The surface covered by the nanobody in this section is mostly nonpolar and rather finely featured. One side is a helix lined with alanines, with a glycine and a methionine among them. Next to it, strands present aromatic rings, a proline and a leucine, and the loops around them supply a histidine, a glycine and a few charged groups. Small side chains leave shallow spaces that a binder can fill, while exposed backbone offers hydrogen-bonding partners. The target is a C40 family peptidase from Hyphomicrobiales, and the sequence used may be one domain of it: MTHWSGAYVGLPWRAGGRDAQGCDCWGLVRLIYQDVAKIALDPLNGLYVTAEEREDIAAIVAGEMAHGPWFPIEPGAECELDVLLFRCLGLQSHVGVVAGRGLMLHATAGQTSCIERYQDGRWRPRLSGIFRHRDAR

Everything said here about structure and binding is inferred by computation; none of it has been observed in an experiment. The binder is a 114-residue nanobody, numbered sequentially along the chain, and the starting sequence is: QVQLQESGGGLVQAGGSLRLSCAASGSISRIYAMGWYRQAPGKQREFVAISGINRIDYAGSVKGRFTISRDNAKNTVYLQMNSLEPEDTAVYYCNVFDLKDNYWGQGTQVTVSA

This is the structural model for those sequences.
């Protein structure tokens, strides 16, 4: 049996994208939650304008993680499907999904979706929070 | 650097009330949410209430008894806790979520005696 994360590697990136033909960082989280966790997350459509509006993107992502359905998880206690929140250029503007064993699945502009390590390397110092959805098991 | 100053905890009889405060100071950017979480001994930290940009939300166990409010001019969040029950006994943590980071207070003890 293959791990569920394999179906979400290599997806094309698209600003505001929400499906397998193109997604951005939140779009990938939403797609995984819909398919794997069976939880419909807010699409946040129409809130993104361009990548140059980092404060607006940060506000949208940070606001979603601050909602009551999400609660914080201490580093080291995270499980698959927990959402990782990262600082990029000083703003909490990027997310990924825990895939297990210190690995995350995420999408960044200019790349297809991929699996990367977050407990060391370039992403470790950027990690600002880990969050679990109250309806995820 | 952001600093959180919590106050208002203490000992209270069942049925009583307490009001918690948390003031955020320092290099604060745009605050998107301020909220309260609690942790009883031997349990995981649990959500209590949050004041976000356009909504307020409560845990089901406190809805109708607790009220969150915010003074944006002072970057201060309050939790008015009414009709307290012994099951509300916990350390209450302030949480502030801004553009740059996610900040936690040191916690304030609330003890509700029978």
């Amino acid at each position: 049996m293959t791990h569920w994360s394999g179906a979400y590697v290599g997806l094309p990136w698209r600003a505001g994208g929400r499906d397998a033909q193109g997604c951005d960082c939140w779009g990938l989280v939403r797609l995984i939650y819909q398919d794997v966790a069976k939880i419909a997350l807010d699409p946040l459509n129409g809130l993104y304008v361009t990548a140059e509006e980092r404060e607006d993107i940060a506000a949208i992502v940070a606001g979603e993680m601050a909602h009551g359905p999400w609660f914080p998880i201490e580093p080291g206690a995270e499980c698959e499907l927990d959402v990782l929140l990262f600082r990029c250029l000083g703003l909490q503007s990027h997310v990924g999904v825990v895939a297990g064993r210190g690995l995350m699945l995420h999408a960044t502009a200019g790349q297809t979706s991929c699996i990367e390590r977050y407990q060391d390397g370039r992403w470790r110092p950027r990690l600002s929070g880990i969050f679990r959805h109250r309806d995820a098991r | 650097q952001v600093q959180l100053q919590e106050s208002g905890g203490g000992l209270v009889q069942a049925g009583g009330s307490l009001r918690l405060s948390c003031a955020a100071s320092g290099s604060i950017s745009r605050i998107y949410a301020m909220g309260w979480y609690r942790q009883a001994p031997g349990k995981q930290r649990e959500f209590v209430a949050i004041s976000g940009i356009n909504r307020i939300d409560y845990a089901g166990s406190v809805k109708g008894r607790f009220t969150i409010s915010r003074d944006n001019a002072k970057n201060t969040v309050y939790l008015q806790m009414n009709s307290l029950e012994p099951e509300d006994t916990a350390v209450y943590y302030c949480n502030v979520f801004d553009l740059k980071d996610n900040y936690w207070g040191q916690g304030t003890q609330v003890t509700v005696s029978a």

On the target, the helical part of this surface comprises A58, A59, A62, G63, M65 and A66. The strands contribute W70, F71, P72, L85, R87, Q92, S128, G129 and F131, and the loops add H67, G68, I73, E74, P75, G90 and R134. The starting nanobody cannot be placed on the target with confidence, so its own contacts are unknown. It serves as the first parent, and each design is compared with the parent of the moment.

The first design carries the mutation A33F in CDR1 of the binder, and its predicted binding is reduced. Phenylalanine is much larger than alanine and brings an aromatic ring, but neither the parent nor the variant has a dependable placement. The contacts therefore cannot explain the result, and A33 stays in the parent.

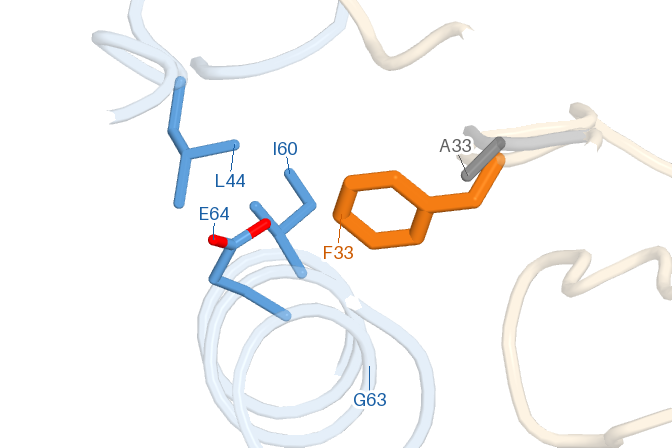
Close-up of A33F, with the old binder laid onto the new pose: old side chain gray, new one orange, and target residues L44, I60, G63 and E64 blue. In every panel, a dashed line is a polar contact in that particular model; only those that persist from model to model count as bonds in the text.

R30Y, also in CDR1, exchanges a positively charged side chain for an aromatic one with a hydroxyl. Predicted binding is again reduced relative to the parent. The loss of charge may matter, but with both placements uncertain no contact of residue 30 can be cited in support. The parent keeps R30.

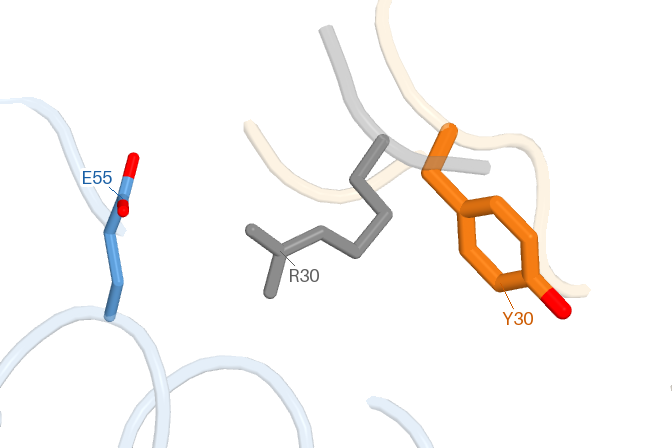
Close-up of R30Y, with target residue E55 drawn.

In CDR3, N102Q is a conservative mutation, since glutamine keeps the amide of asparagine and adds one carbon to the side chain. Even so, predicted binding is reduced. The extra length may sit poorly in this part of the loop, though without a trustworthy pose before or after, that remains a guess. N102 is retained.

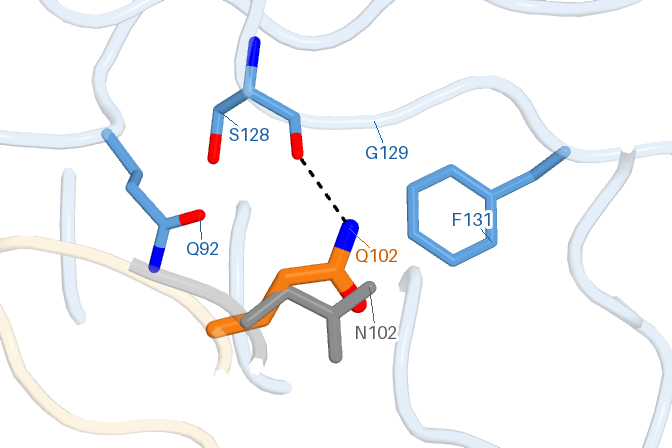
Close-up of N102Q, with target residues Q92, S128, G129 and F131 drawn.

F97I replaces an aromatic side chain in CDR3 with a smaller aliphatic one. The design has reduced predicted binding compared with the parent. Isoleucine is still nonpolar, so the likelier cost is the lost ring and its bulk; the uncertain poses do not show which target residues are affected. The parent continues with F97.

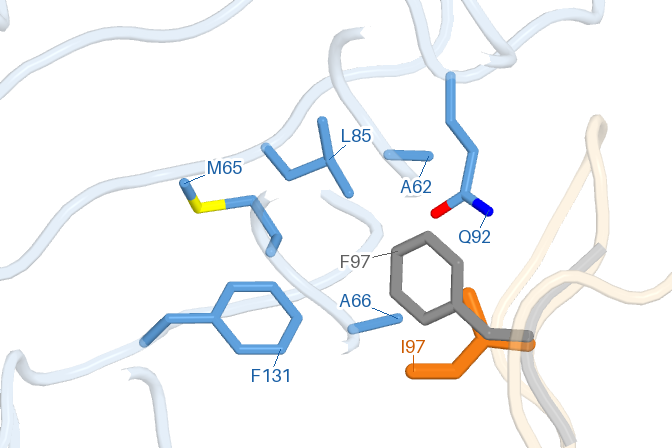
Close-up of F97I, with target residues A62, M65, A66, L85, Q92 and F131 drawn.

With D101S, a negatively charged CDR3 residue becomes a small, neutral, polar one, and predicted binding is reduced. The negative charge may be useful near a target surface that includes the basic residue R87. No confident contact is available to test that idea, and D101 remains.

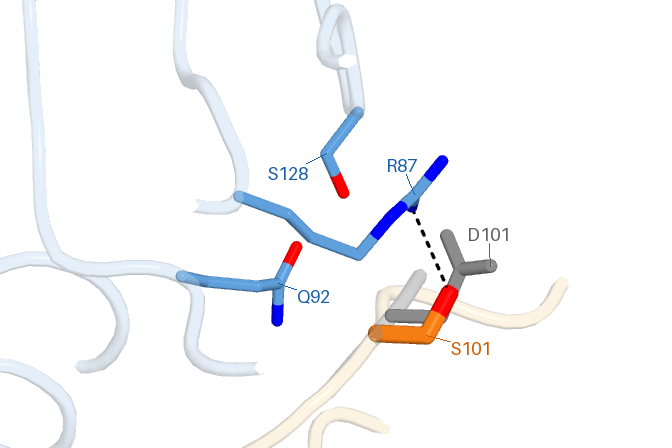
Close-up of D101S, with target residues R87, Q92 and S128 drawn.

The next mutation, R55H, lies in CDR2. Predicted binding is reduced here too. Histidine is shorter than arginine and usually carries little positive charge at neutral pH, so it may be a poor substitute for a long, charged side chain. The contacts on either side of the change are unresolved, and the parent keeps R55.

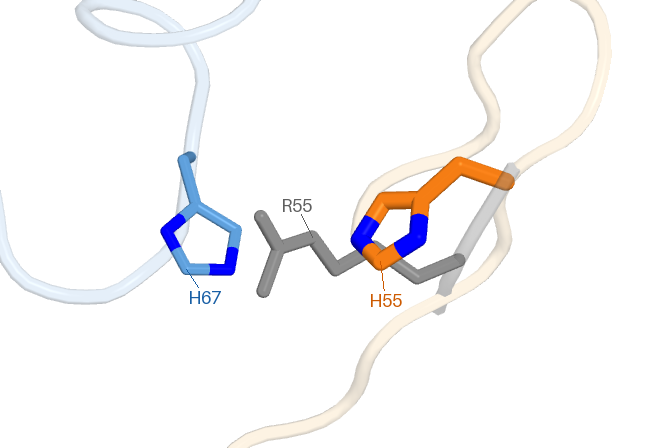
Close-up of R55H, with target residue H67 drawn.

L99P puts a proline into CDR3, and predicted binding is reduced relative to the parent. Proline restricts the backbone and is smaller than leucine, so it could disturb the loop as well as remove nonpolar surface. Neither effect can be read from the models, which give no reliable placement. L99 stays.

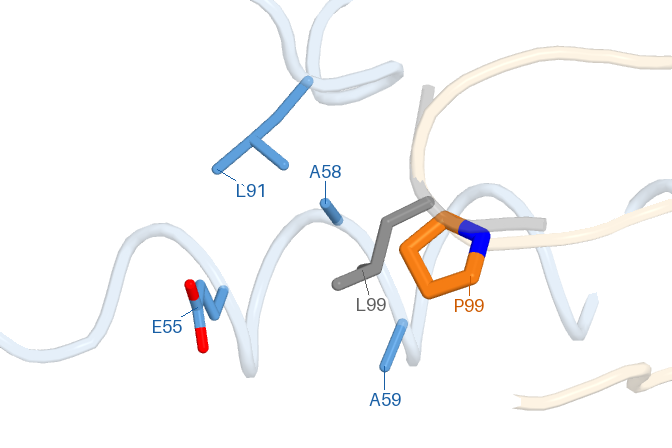
Close-up of L99P, with target residues E55, A58, A59 and L91 drawn.

D98T, one position earlier in CDR3, gives improved predicted binding. A negatively charged side chain is replaced by a neutral one, and residue 98 now has a modelled contact: the backbone of T98 hydrogen-bonds to the target's Q92. The contact of D98 beforehand is unknown. Because the bond belongs to the backbone, it does not by itself explain a preference for threonine; removing the negative charge may be what helps. T98 is carried forward, and this design becomes the parent.

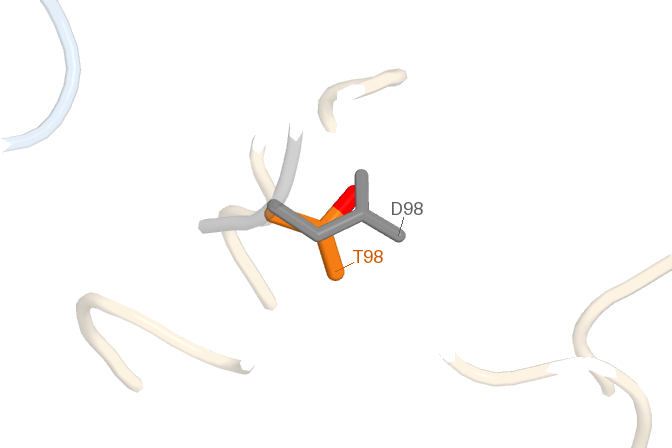
Close-up of D98T, where no target residue lies close enough to be drawn.

The next design combines R30K with N102M, and its predicted binding is greatly reduced. In the parent, R30 has no steady contact with the target. N102, by contrast, hydrogen-bonds to Q92 through its backbone and to the backbone of S128 through its side chain. The variant has no dependable placement, so the fate of these bonds cannot be followed. Methionine has no amide with which to replace the side-chain bond, which may contribute, but the two mutations are not separated. Neither is kept.

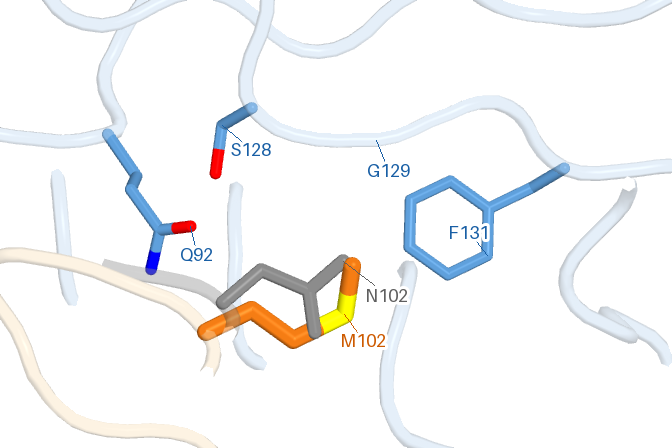
Close-up of N102M from the design that also carries R30K, with target residues Q92, S128, G129 and F131 drawn.

A33F and N102M are then made together on the same T98 parent, and predicted binding is greatly improved. Before the change, A33 makes only light contact with the target's M65, while N102 makes the two hydrogen bonds just described. Afterwards F33 rests against A66, P72 and F131, and M102 lies against P72, G129 and F131, so polar contacts at position 102 give way to nonpolar ones. Elsewhere on the binder, Y37 gains a side-chain hydrogen bond to the backbone of P72, I50 reaches P72, and R45 exchanges a backbone hydrogen bond to E74 for a salt bridge with it. I53 loses its backbone bond to A66 and its packing there. Two larger nonpolar side chains plausibly suit this nonpolar patch, but the gain belongs to the pair, not to either mutation alone. Both F33 and M102 pass into the new parent.

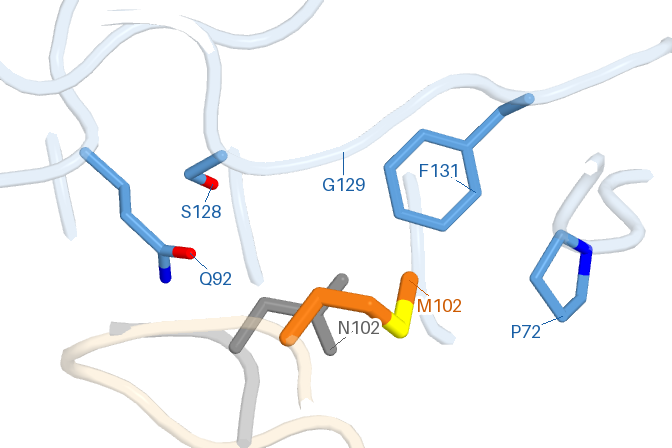
Close-up of N102M from the design that also carries A33F, with target residues P72, Q92, S128, G129 and F131 drawn.

F33L joined to R55L gives greatly reduced predicted binding. The parent's F33 touches A66, P72 and F131; L33 keeps the first two and loses F131. In CDR2, the side chain of R55 hydrogen-bonds to the backbone of A66 and W70 and lies against H67 and G68, whereas L55 has only slight contact with A66, H67 and G68. D57 also loses F71, and F97 loses M65 and A66. New contacts from Y32 to G63 and I50 to F71, with a restored backbone bond between I53 and A66, evidently do not compensate. Leucine cannot make arginine's polar side-chain bonds, a likely part of the cost, though the shares of the two mutations remain unknown. The parent is unchanged.

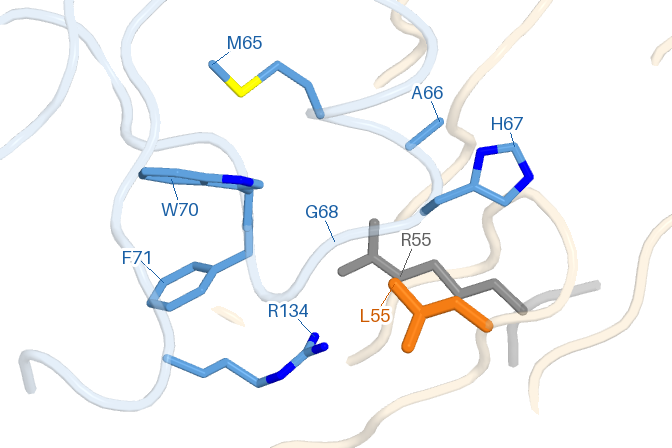
Close-up of R55L from the design that also carries F33L, with target residues M65, A66, H67, G68, W70, F71 and R134 drawn.

Y32F and R55L are combined in the following design, and predicted binding is again greatly reduced. In the parent, Y32 sits against A62 and A66, and R55 makes the hydrogen bonds and packing already described. Y32F removes only a hydroxyl, while R55L removes a charge and all of the side chain's hydrogen-bonding groups. The second is the larger chemical change, but the variant's uncertain placement does not allow the effects to be divided. Y32 and R55 both remain.

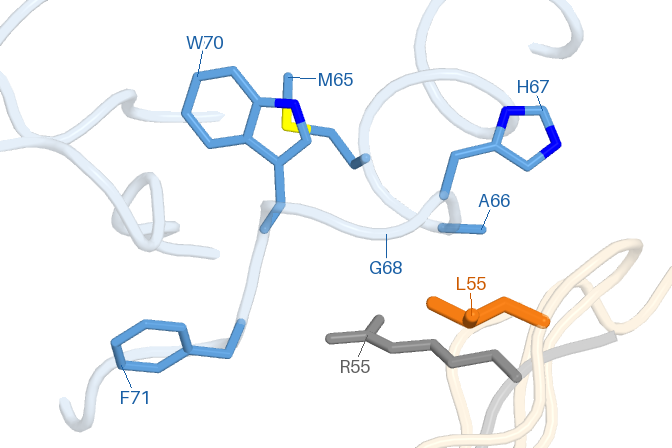
Close-up of R55L from the design that also carries Y32F, with target residues M65, A66, H67, G68, W70 and F71 drawn.

F97S returns to CDR3 as a single mutation, and it leaves predicted binding greatly reduced. F97 in the parent lies against five target residues, A62, M65, A66, L85 and F131, all of them nonpolar. Serine is small and polar, so it probably cannot fill the same space or replace that nonpolar contact. The variant no longer has a confident placement, and the parent keeps F97.

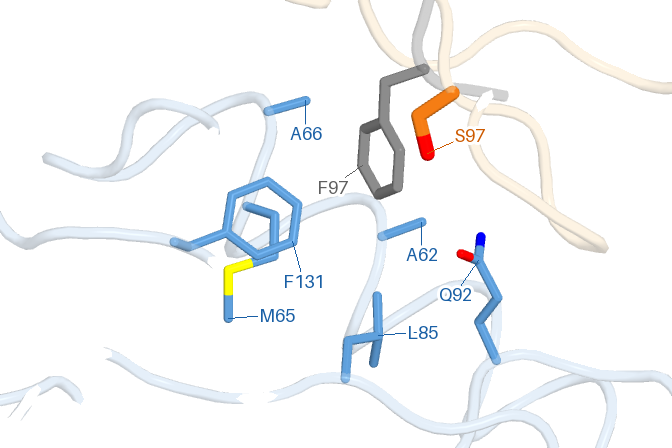
Close-up of F97S, with target residues A62, M65, A66, L85, Q92 and F131 drawn.

A design with F33W and F97I enlarges one aromatic side chain and replaces the other with an aliphatic one. Its predicted binding is greatly reduced. The parent's F33 meets A66, P72 and F131, and F97 occupies the nonpolar group from A62 to F131. Tryptophan may be too large beside the first set, and isoleucine may fill the second less well. With the changes made together and no dependable pose for the result, neither can be singled out. F33 and F97 are retained.

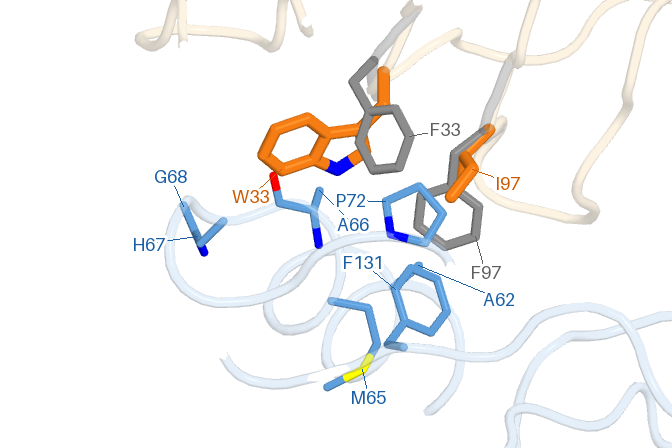
Close-up of F33W and F97I, with the variant laid onto the earlier design's pose and target residues A62, M65, A66, H67, G68, P72 and F131 drawn.

F97L tests another aliphatic side chain at this position, this time alone. Predicted binding is reduced, and the contacts give a fairly direct account: L97 still touches A62 but loses M65, A66, L85 and F131. Leucine is nonpolar but lacks the phenyl ring, which may be needed to span this group. Y32 gains G63 and the side chain of R55 gains a hydrogen bond to the backbone of G68, while I50 loses P72 and D57 loses F71. The parent stays as it is.

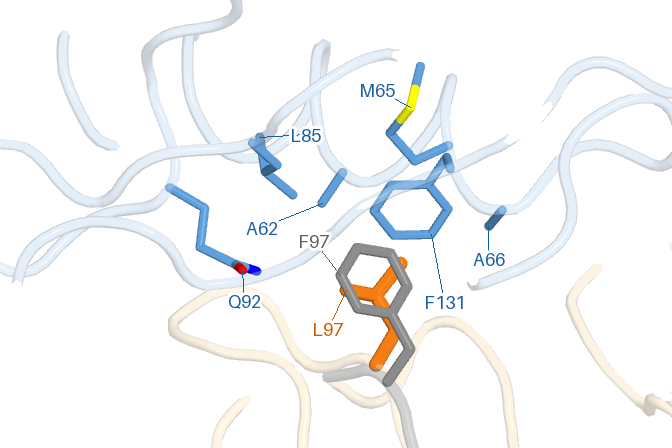
Close-up of F97L, with target residues A62, M65, A66, L85, Q92 and F131 drawn.

In CDR2, D57P yields greatly reduced predicted binding. The parent's D57 rests against F71 and forms a salt bridge with the target's R134. Proline has no charge with which to keep that salt bridge, a probable reason for the loss, and its rigid ring may also disturb the loop. The variant's placement is not reliable enough to show what replaces these contacts. D57 remains in the parent.

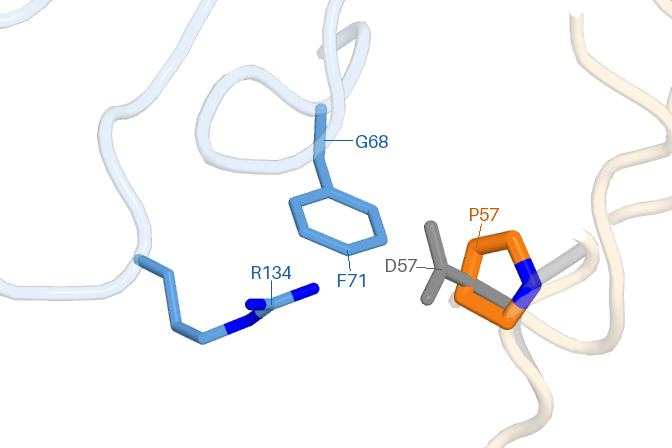
Close-up of D57P, with the variant laid onto the earlier design's pose and target residues G68, F71 and R134 drawn.

F33M makes the CDR1 side chain slimmer and more flexible, and predicted binding is improved over the parent. M33 keeps the contacts of F33 with A66 and P72 but gives up F131. Around it, Y32 gains G63 and W104 gains P72, while D57 loses F71 and F97 loses A66. The contact changes run in both directions and do not clearly explain the gain; a flexible nonpolar side chain may simply fit better here than a rigid ring. M33 replaces F33, and the design becomes the parent, with T98 and M102 still in place.

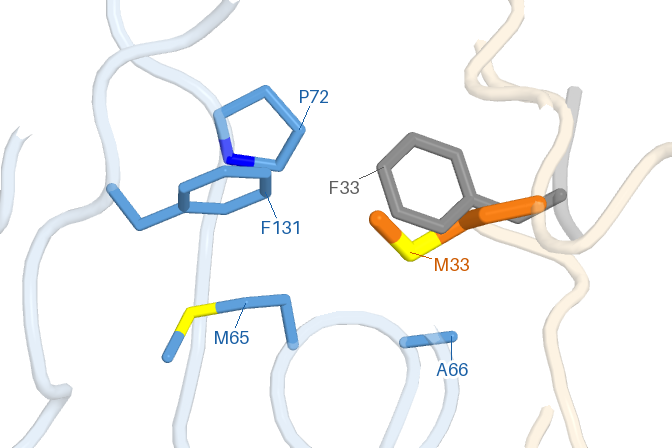
Close-up of F33M, with target residues M65, A66, P72 and F131 drawn.

L99Y is made on this parent, and predicted binding is reduced. L99 lies against the two small helix residues A58 and A59, and its backbone hydrogen-bonds to Q92. Y99 keeps the backbone bond but loses both alanines, perhaps because its larger, more polar side chain suits them less well. F97 gains A66 and D101 gains a hydrogen bond to S128, yet these additions do not rescue the prediction. L99 is kept.

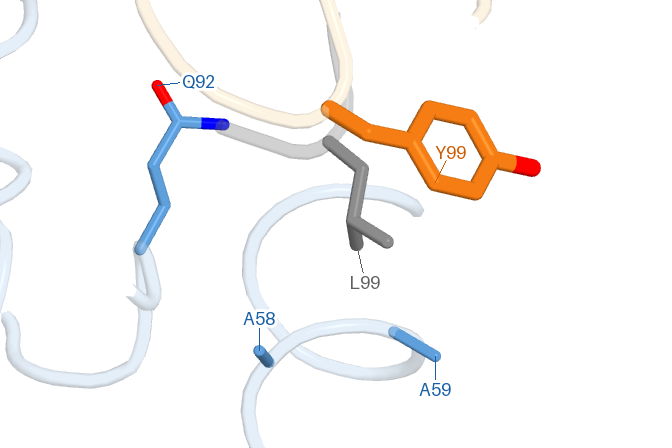
Close-up of L99Y, with target residues A58, A59 and Q92 drawn.

The best design overall is therefore the parent that carries M33, T98 and M102, three changes from the starting nanobody. Its predicted binding is greatly improved over the start, and its modelled interface is confident. The sequence is: QVQLQESGGGLVQAGGSLRLSCAASGSISRIYMMGWYRQAPGKQREFVAISGINRIDYAGSVKGRFTISRDNAKNTVYLQMNSLEPEDTAVYYCNVFTLKDMYWGQGTQVTVSA

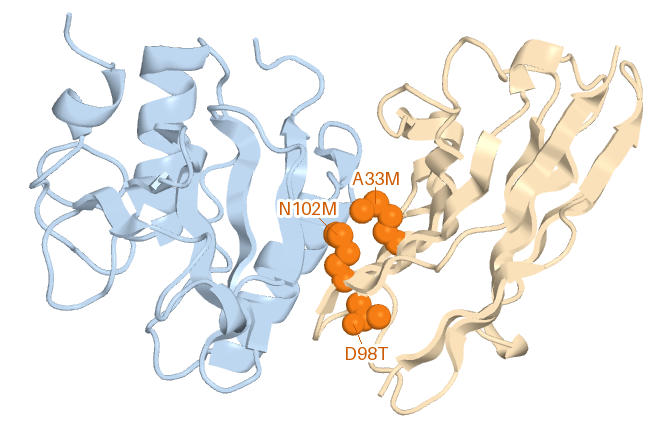
The whole final complex, with the target pale blue, the binder pale orange, and the side chains that differ from the start shown as orange spheres.

In its computed interface, CDR3 supplies much of the nonpolar contact, and the predictions favor keeping F97 as phenylalanine. It fills the space among A62, M65, L85 and F131, and isoleucine, leucine and serine all fare worse there, although one of the isoleucine designs also changes residue 33. L99 should stay a medium-sized aliphatic residue against A58 and A59, since both proline and tyrosine reduce predicted binding. At position 98, neutral threonine is favored over aspartate. D101 is best left acidic: it forms a salt bridge with R87 in the final model, and serine is predicted to be weaker.

Positions 33 and 102 call for more caution. Methionine is the best residue found at 33, where it meets A66 and P72, but phenylalanine helps only when it arrives together with M102. Leucine and tryptophan appear there only alongside other mutations, so their own effects are unknown. M102 meets P72, G129 and F131 in the final model, yet it accompanies a large loss when paired with R30K and a large gain when paired with A33F. Its value seems to depend on its surroundings.

Polar contacts at the edges need specific partners. The predictions favor a long, charged arginine at 55, whose side chain hydrogen-bonds to the backbone of A66, H67, G68 and W70. Histidine is worse there, and leucine appears only in combinations that do badly. D57 should not become proline, even though its own contacts are absent from the final interface. In the framework, R45 pairs with E74, and Y37 bonds to the backbone of P72. Overall, this target appears to want well-fitted nonpolar side chains over its alanines, proline and aromatic rings, with charge reserved for places where a partner is waiting. The changes to avoid are those that shrink F97, put proline into the loops at 57 or 99, or strip the charge from R55 or D101.